# Shaping a nanobody against an ISLre2 family transposase

The target is an ISLre2 family transposase from Eubacteriales.

Target sequence: MINSIQHFQEQGVKNLTEIFSHYTDDLTKFAEMVYGVTKEVTKLGLSLIKEELESYDELLRKRQDLRKGWYIERRDETKLLTSLGEICYSRTYFHNKETGEYCYLLDRLMGLESHARIS

Starting nanobody, numbered sequentially along the chain: QVQLVETGGGLVQPGGSLKLSCAASGSTFKPDAMGWYRQAPGKQRELVATMLNNVLLYSEDSVKGRFTISRDNAKNTVYLQMNSLKPEDTAVYYCNAITRRNGITDYWGQGTQVTVSS

The two are predicted to dock like this:
Amino acid sequence: MINSIQHFQEQGVKNLTEIFSHYTDDLTKFAEMVYGVTKEVTKLGLSLIKEELESYDELLRKRQDLRKGWYIERRDETKLLTSLGEICYSRTYFHNKETGEYCYLLDRLMGLESHARIS
Amino acid sequence: QVQLVETGGGLVQPGGSLKLSCAASGSTFKPDAMGWYRQAPGKQRELVATMLNNVLLYSEDSVKGRFTISRDNAKNTVYLQMNSLKPEDTAVYYCNAITRRNGITDYWGQGTQVTVSS
């Protein structure tokens, strides 16, 4: 969330300012302004959700004591369809050497197993 | 700063029960994971149980069915209900909290002694 907010402050605010400037120069561009605002807000929202998911995955990767018995196999990218749009995020595939089970622990934690989209 | 304070340790007979409590102080402190470790004399500290938010992530095999970890996230407090205590459970029990905000950071309590003896 910190990185997403910082990026919005540095770039998103600039983009919104430009969108409103173009609209203010020609009020018939109202629909273009609405589309541009929606796009910027949606981009921020998707970035926040991605950062939330990946910060939990990073915690799980770095703290073996939170996942004792589970070992890192690989890190994969995946996509999750949400009401805001598609989120592309990285998650870790784990192997439990005591049970033989394989799992994306992030997906289990978040209740995302077997879901193709979230709304 | 952030402090973790364990309570509920003590001396108990085999088969008895204790409930450990650990509260985290700090108005803005919101730990993601909270858990319990223990260290017996002459042994390495070992993980007993840990929760990530409301999810049980780990419970040591030797304590399964006897120990139950729980959290009250509104109070930033983690509990360990210890039933059917055995002499092998004798150790200093440490509270741990982990945050992911502003980097991954550990917080540890000073520990509370649990002694199981006839």

All structures and binding effects here, however plausible, are computed rather than measured.

## CDR3 along the target helices

Q: In the first trial, would Ile98→Trp improve the starting nanobody, our initial template? This CDR3 isoleucine rests against target Arg63 and Leu66.

A: No, it is a predicted setback, so the template stands. Tryptophan keeps the contact with target Arg63 but loses Leu66, suggesting that its broad ring fits this spot less well.

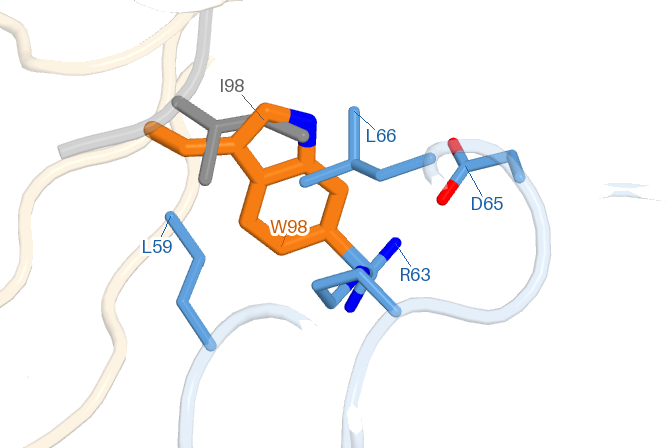
Ile98→Trp, with the old side chain in gray, the new one in orange, and target Leu59, Arg63, Asp65 and Leu66 in blue. Throughout, dashed lines are the polar contacts of just the one model drawn; only those that persist from model to model count as bonds in the text.

Q: How does Arg100→Gly compare with the template? This CDR3 arginine forms a salt bridge with target Glu52, and both packs against and hydrogen-bonds to target Ser55 and Tyr56.

A: It is predicted to underperform and is dropped. Glycine only grazes target Ser55 and Leu59. Binder Asn102 picks up target Ile2, but binder Asn53 loses its hydrogen bond to target Tyr56. Removing the side chain probably leaves too much of the helix uncovered.

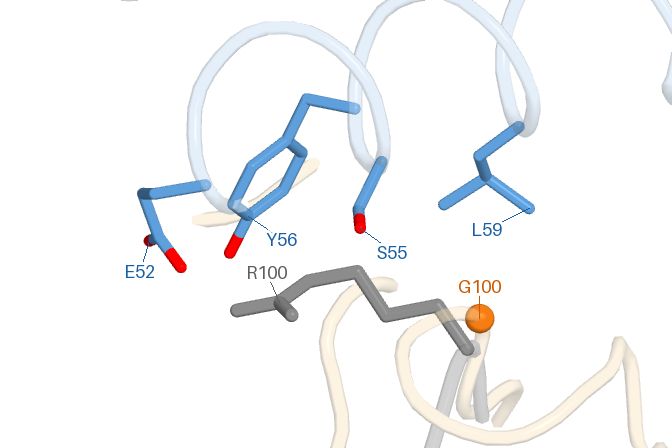
Arg100→Gly beside target Glu52, Ser55, Tyr56 and Leu59.

## CDR1, CDR2 and the target's leucines

Q: How would Lys30→Arg, Asp32→Asn and Leu57→Trp change the interaction? In CDR1, Lys30 has no steady partner and Asp32 hydrogen-bonds to target Tyr56. In CDR2, Leu57 touches target Leu66.

A: They are predicted to strengthen it, and all three enter the template. Trp57 spreads across target Leu60, Leu105, Arg108 and Leu109 and hydrogen-bonds to the backbone of target Leu66. Arg30 remains unpartnered, and Asn32 leans on target Tyr56 without the old hydrogen bond. A large ring covering a greasy patch is the likeliest explanation, though the trial does not isolate it.

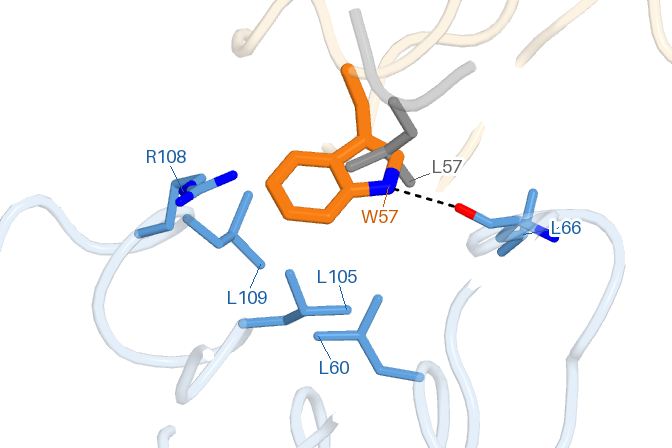
Leu57→Trp among target Leu60, Leu66, Leu105, Arg108 and Leu109.

## Around target Lys62 and Arg63

Q: Is Asp106→Trp expected to enhance or reduce affinity? This CDR3 aspartate makes a salt bridge with target Arg63.

A: It is expected to reduce affinity sharply, so Asp106 stays. The nanobody can no longer be placed reliably on the target. Lost charge pairing and added bulk are plausible causes, but there are no dependable contacts to inspect.

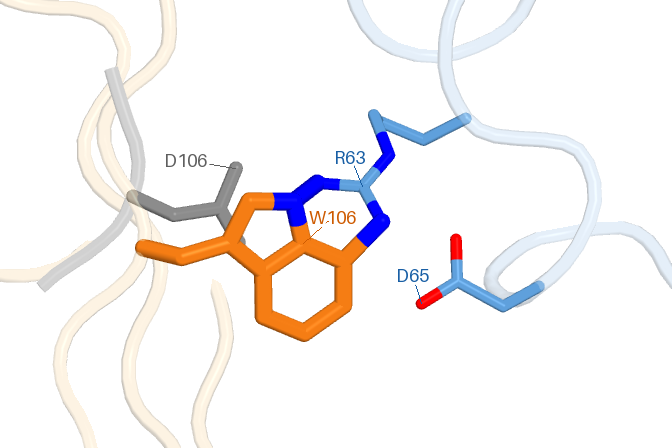
Asp106→Trp with target Arg63 and Asp65.

Q: Would Asn53→Gly, Tyr58→Ala and Ile104→His improve the template? In CDR2, Asn53 and Tyr58 only brush target Tyr56 and Lys68, respectively. In CDR3, Ile104 lies against target Leu59 and Lys62.

A: Yes, this is a predicted improvement, and it becomes the template. His104 hydrogen-bonds to the side chain and backbone of target Ser55 while packing against Glu58 and Leu59. The backbone of binder Gly103 also bonds to target Lys62. Histidine may suit this partly polar surface, although the CDR2 swaps could contribute too.

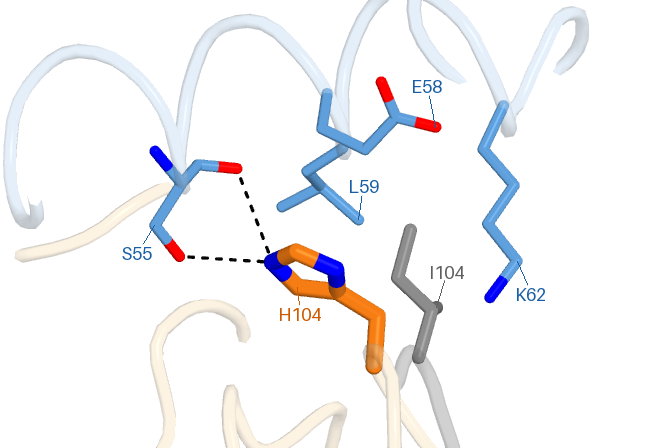
Ile104→His beside target Ser55, Glu58, Leu59 and Lys62.

## The loops around target Ser55 and Tyr56

Q: How do Asn32→Val, Ala33→Met and Asp106→Asn fare together? Asn32 now hydrogen-bonds to target Ser55 and meets Tyr56 through packing and a backbone hydrogen bond. Its neighbor Ala33 skims target Leu59, and Asp106 pairs with target Arg63.

A: They are predicted to fall far below the template and are discarded. Val32 scarcely reaches target Tyr56, Met33 contacts target Leu66, and Asn106 holds target Arg63 by a hydrogen bond instead of a salt bridge. Diminished polar contacts at both sites may be the cost.

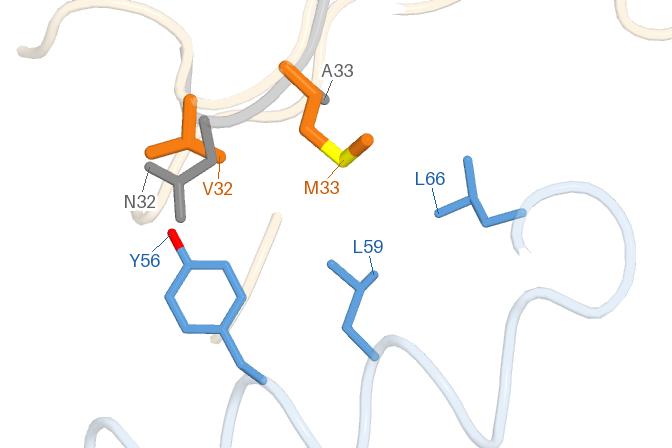
Asn32→Val and Ala33→Met near target Tyr56, Leu59 and Leu66, with the old binder laid onto the new pose.

Q: What would Asn32→Trp alone do to the interaction? It replaces the residue hydrogen-bonded to target Ser55 and Tyr56.

A: The modelled interaction weakens, so Asn32 stays. Tryptophan lies against both target residues but bonds to neither, and binder Gly103 lets go of target Lys62. Packing apparently cannot make up for those hydrogen bonds.

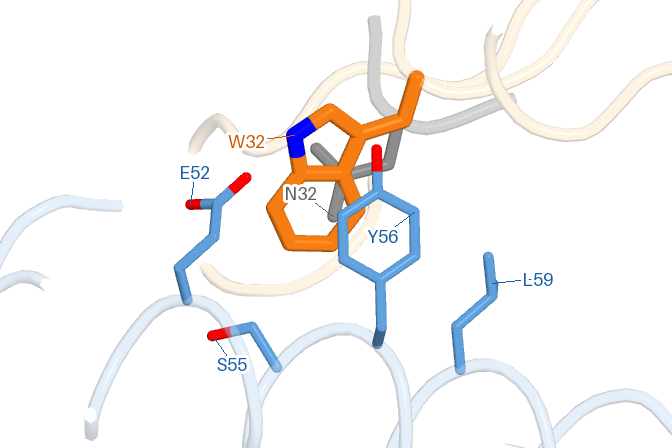
Asn32→Trp with target Glu52, Ser55, Tyr56 and Leu59.

Q: Should Ala33→Pro, Thr50→Leu and Gly53→Ala raise or lower predicted affinity? Ala33 and Gly53 lightly touch target Leu59 and Tyr56, respectively, while Thr50 in CDR2 sits against target Leu66.

A: They are expected to lower it greatly, and none is kept. Each new residue has the same partner as before, yet the binder shifts. Its Asn32 stops packing against target Tyr56, and its framework Tyr37 loses hydrogen bonds to target Arg63 and Asp65. Extra bulk or a restricted backbone may disturb the fit.

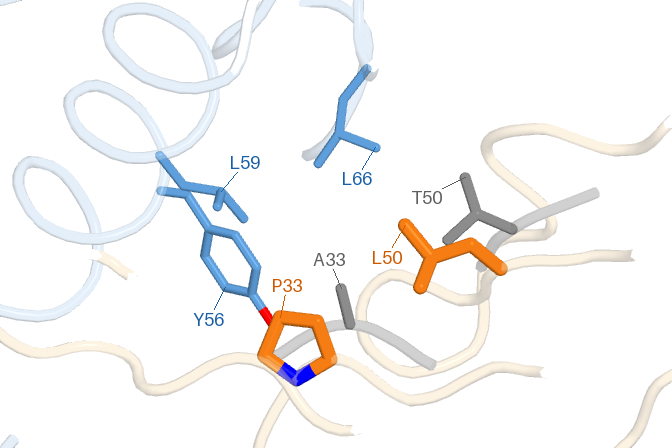
Thr50→Leu and Ala33→Pro near target Tyr56, Leu59 and Leu66.

Q: Would Asn32→Ser, Gly53→Glu and Arg100→Tyr make a better binder? Asn32 bonds to target Ser55 and Tyr56, Gly53 grazes that tyrosine, and Arg100 pairs with target Glu52.

A: No, this is a large predicted setback, and the template holds. Ser32 keeps only packing with target Tyr56, to which Glu53 now hydrogen-bonds. Tyr100 touches target Ile2 and Ser55 and bonds to Glu51. These gains may not offset the hydrogen bonds lost at binder positions 32 and 103, but no single swap can be blamed.

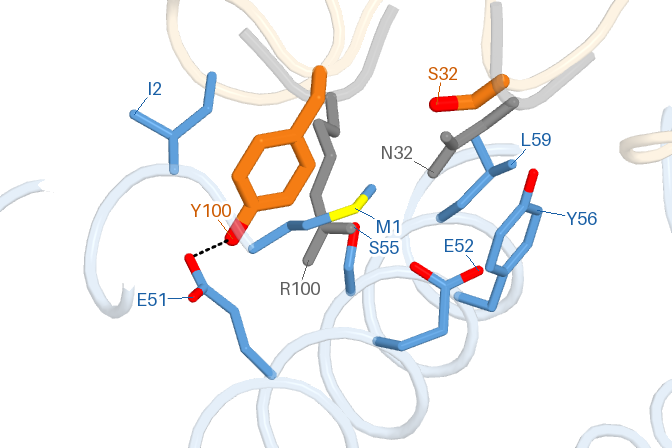
Arg100→Tyr and Asn32→Ser near target Ile2, Glu51, Glu52, Ser55 and Tyr56.

## CDR3 and its neighboring loops

Q: How does Gly103→Asp measure up? This CDR3 glycine hydrogen-bonds through its backbone to target Lys62.

A: It is predicted to roughly match the template and is not adopted. Despite its opposite charge, aspartate hardly engages target Lys62. A new backbone hydrogen bond from binder Arg100 to target Ser55 may balance the lost one.

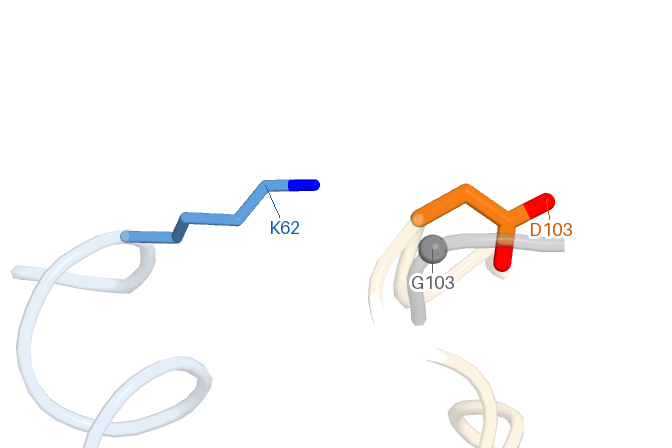
Gly103→Asp beside target Lys62.

Q: How would Trp57→Leu, Arg100→Lys and His104→Ile alter binding? Trp57 covers the target's leucine patch, Arg100 pairs with target Glu52, and His104 bonds to target Ser55.

A: They are predicted to weaken it and are set aside. Lys100 preserves the salt bridge and adds a hydrogen bond to target Ser55, while Ile104 offers only packing. Leu57 reaches just target Leu66. This supports a role for the tryptophan's broad coverage, the histidine's hydrogen bonds, or both.

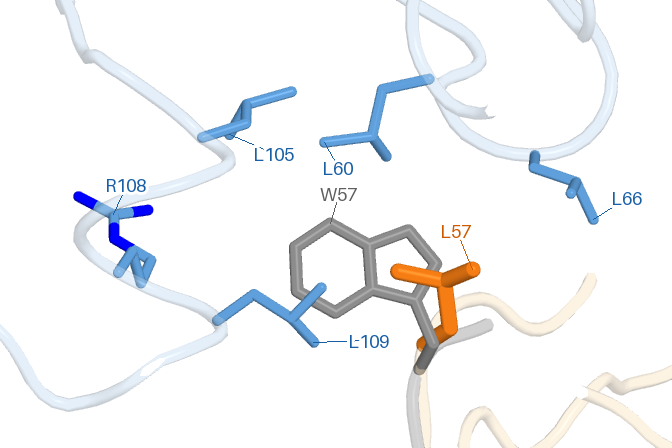
Trp57→Leu among target Leu60, Leu66, Leu105, Arg108 and Leu109.

Q: Are Asn32→Tyr, Ile98→Tyr and His104→Gln expected to enhance or reduce affinity? Asn32 bonds to target Ser55 and Tyr56, Ile98 now rests on target Leu59, and His104 engages target Ser55, Glu58 and Leu59.

A: They are expected to do neither, so the template is unchanged. Tyr32 preserves the hydrogen bonds and Tyr98 the packing, but Gln104 finds no steady partner. Target Glu52 pairs with binder Arg30 in place of Arg100, and binder Leu47 and Leu52 gain contacts. Gains and losses seem to cancel.

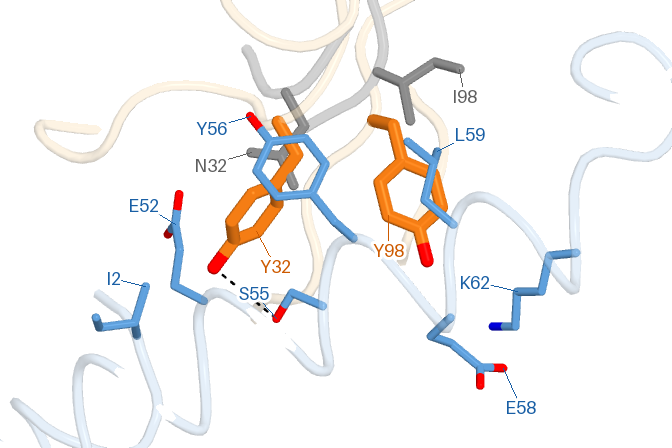
Asn32→Tyr and Ile98→Tyr near target Glu52, Ser55, Tyr56, Glu58 and Leu59.

Q: Would Arg100→Val improve on the template? The arginine's contact is its salt bridge with target Glu52.

A: Yes, predicted binding improves, and Val100 joins the template. It nestles against target Ser55, Glu58 and Leu59, while binder Arg30 takes over the salt bridge. Binder Gly103 and His104 give up some hydrogen bonding. Given the glycine result, this position seems to need compact packing more than charge, at least with another arginine available for target Glu52.

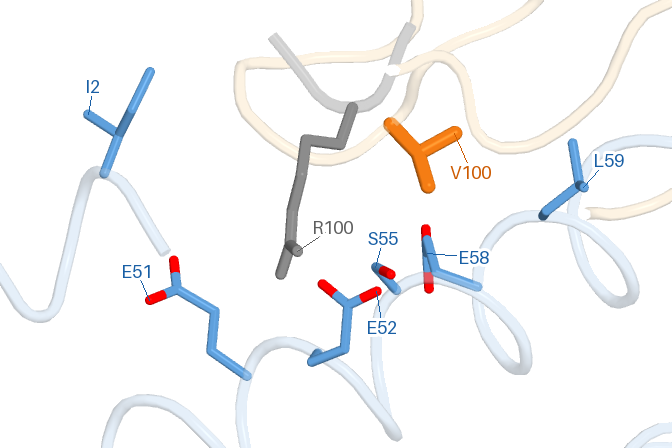
Arg100→Val beside target Glu52, Ser55, Glu58 and Leu59.

## The hydrophobic patch and the charged edges

Q: How does Leu52→Asp compare with the template? This CDR2 leucine sits among target Leu59, Leu60 and Leu109.

A: It is predicted to underperform badly, so Leu52 stays. Aspartate instead hydrogen-bonds to target Tyr56, and the binder shifts, separating its Arg30 from target Glu52 and its Leu47 from target Leu66. Burying a charge among leucines is probably too costly.

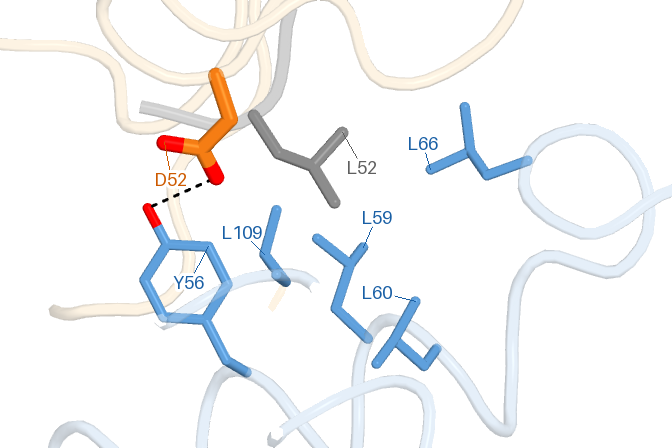
Leu52→Asp with target Tyr56, Leu59, Leu60, Leu66 and Leu109.

Q: What would Asn32→Arg, Arg101→Lys and Asp106→Glu do to the interaction? Asn32 contacts target Ser55 and Tyr56. In CDR3, Arg101 and Asp106 form salt bridges with target Glu52 and Arg63, respectively.

A: The computed interaction becomes much weaker, and the swaps are dropped. Arg32 keeps its partners and adds target Glu52, Glu106 retains its salt bridge, and Lys101 merely brushes target Ile2. Binder Leu52, Ile98 and Val100 each lose some packing, but the contacts do not fully explain so large a drop.

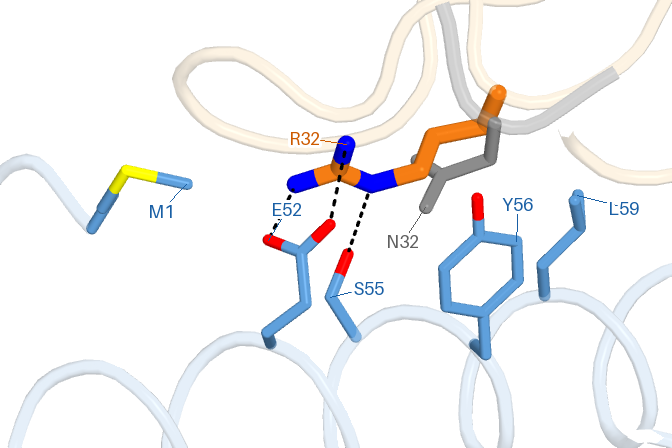
Asn32→Arg near target Met1, Glu52, Ser55, Tyr56 and Leu59.

Q: Should Ala58→Ile raise or lower predicted affinity? This CDR2 alanine makes only glancing contact with target Leu66.

A: It is expected to make little difference, so Ala58 stays. Isoleucine settles against target Leu66, but binder Trp57 loses that contact and binder Leu52 loses target Leu60. The packing appears simply to be redistributed.

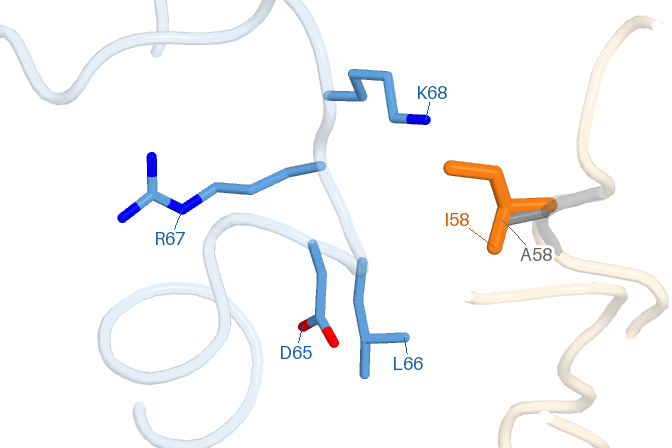
Ala58→Ile beside target Asp65, Leu66, Arg67 and Lys68.

## The whole interface

The best design carries Lys30→Arg, Asp32→Asn, Asn53→Gly, Leu57→Trp, Tyr58→Ala, Arg100→Val and Ile104→His. It is predicted to bind far better than the starting nanobody, with a confidently modelled interface.

Final sequence: QVQLVETGGGLVQPGGSLKLSCAASGSTFRPNAMGWYRQAPGKQRELVATMLGNVLWASEDSVKGRFTISRDNAKNTVYLQMNSLKPEDTAVYYCNAITVRNGHTDYWGQGTQVTVSS

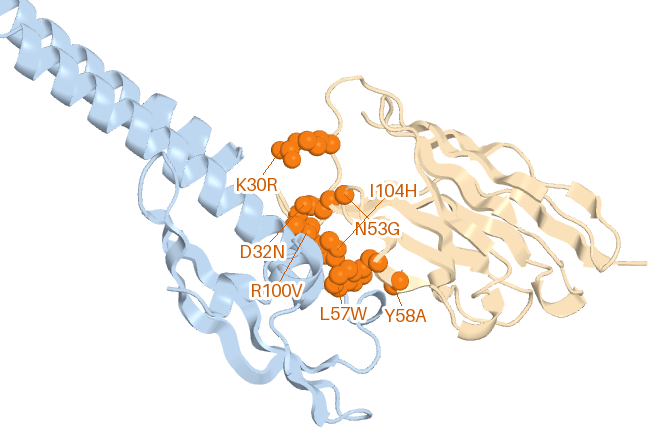
The final complex, with the target in pale blue, the binder in pale orange and side chains that differ from the start as orange spheres.

The predictions favor hydrophobic cover for target Leu59, Leu60, Leu66, Leu105 and Leu109. The binder supplies it with a large aromatic at 57 and leucine at 52, supported by Leu47, Thr50, Val55 and Ile98. Near target Ser55, they favor a hydrogen-bonding residue at binder position 32 and compact, nonpolar packing at 100. Histidine at 104 may help, but is never tested alone. At the edges, binder Arg30 and Arg101 pair with target Glu52, binder Asp106 pairs with target Arg63, and framework Tyr37 bonds to target Arg63 and Asp65.

In the binder, the predictions argue against aspartate at 52, glycine at 100, and tryptophan at 32, 98 or 106. Added bulk looks most useful where a broad hydrophobic surface can receive it without displacing existing polar contacts.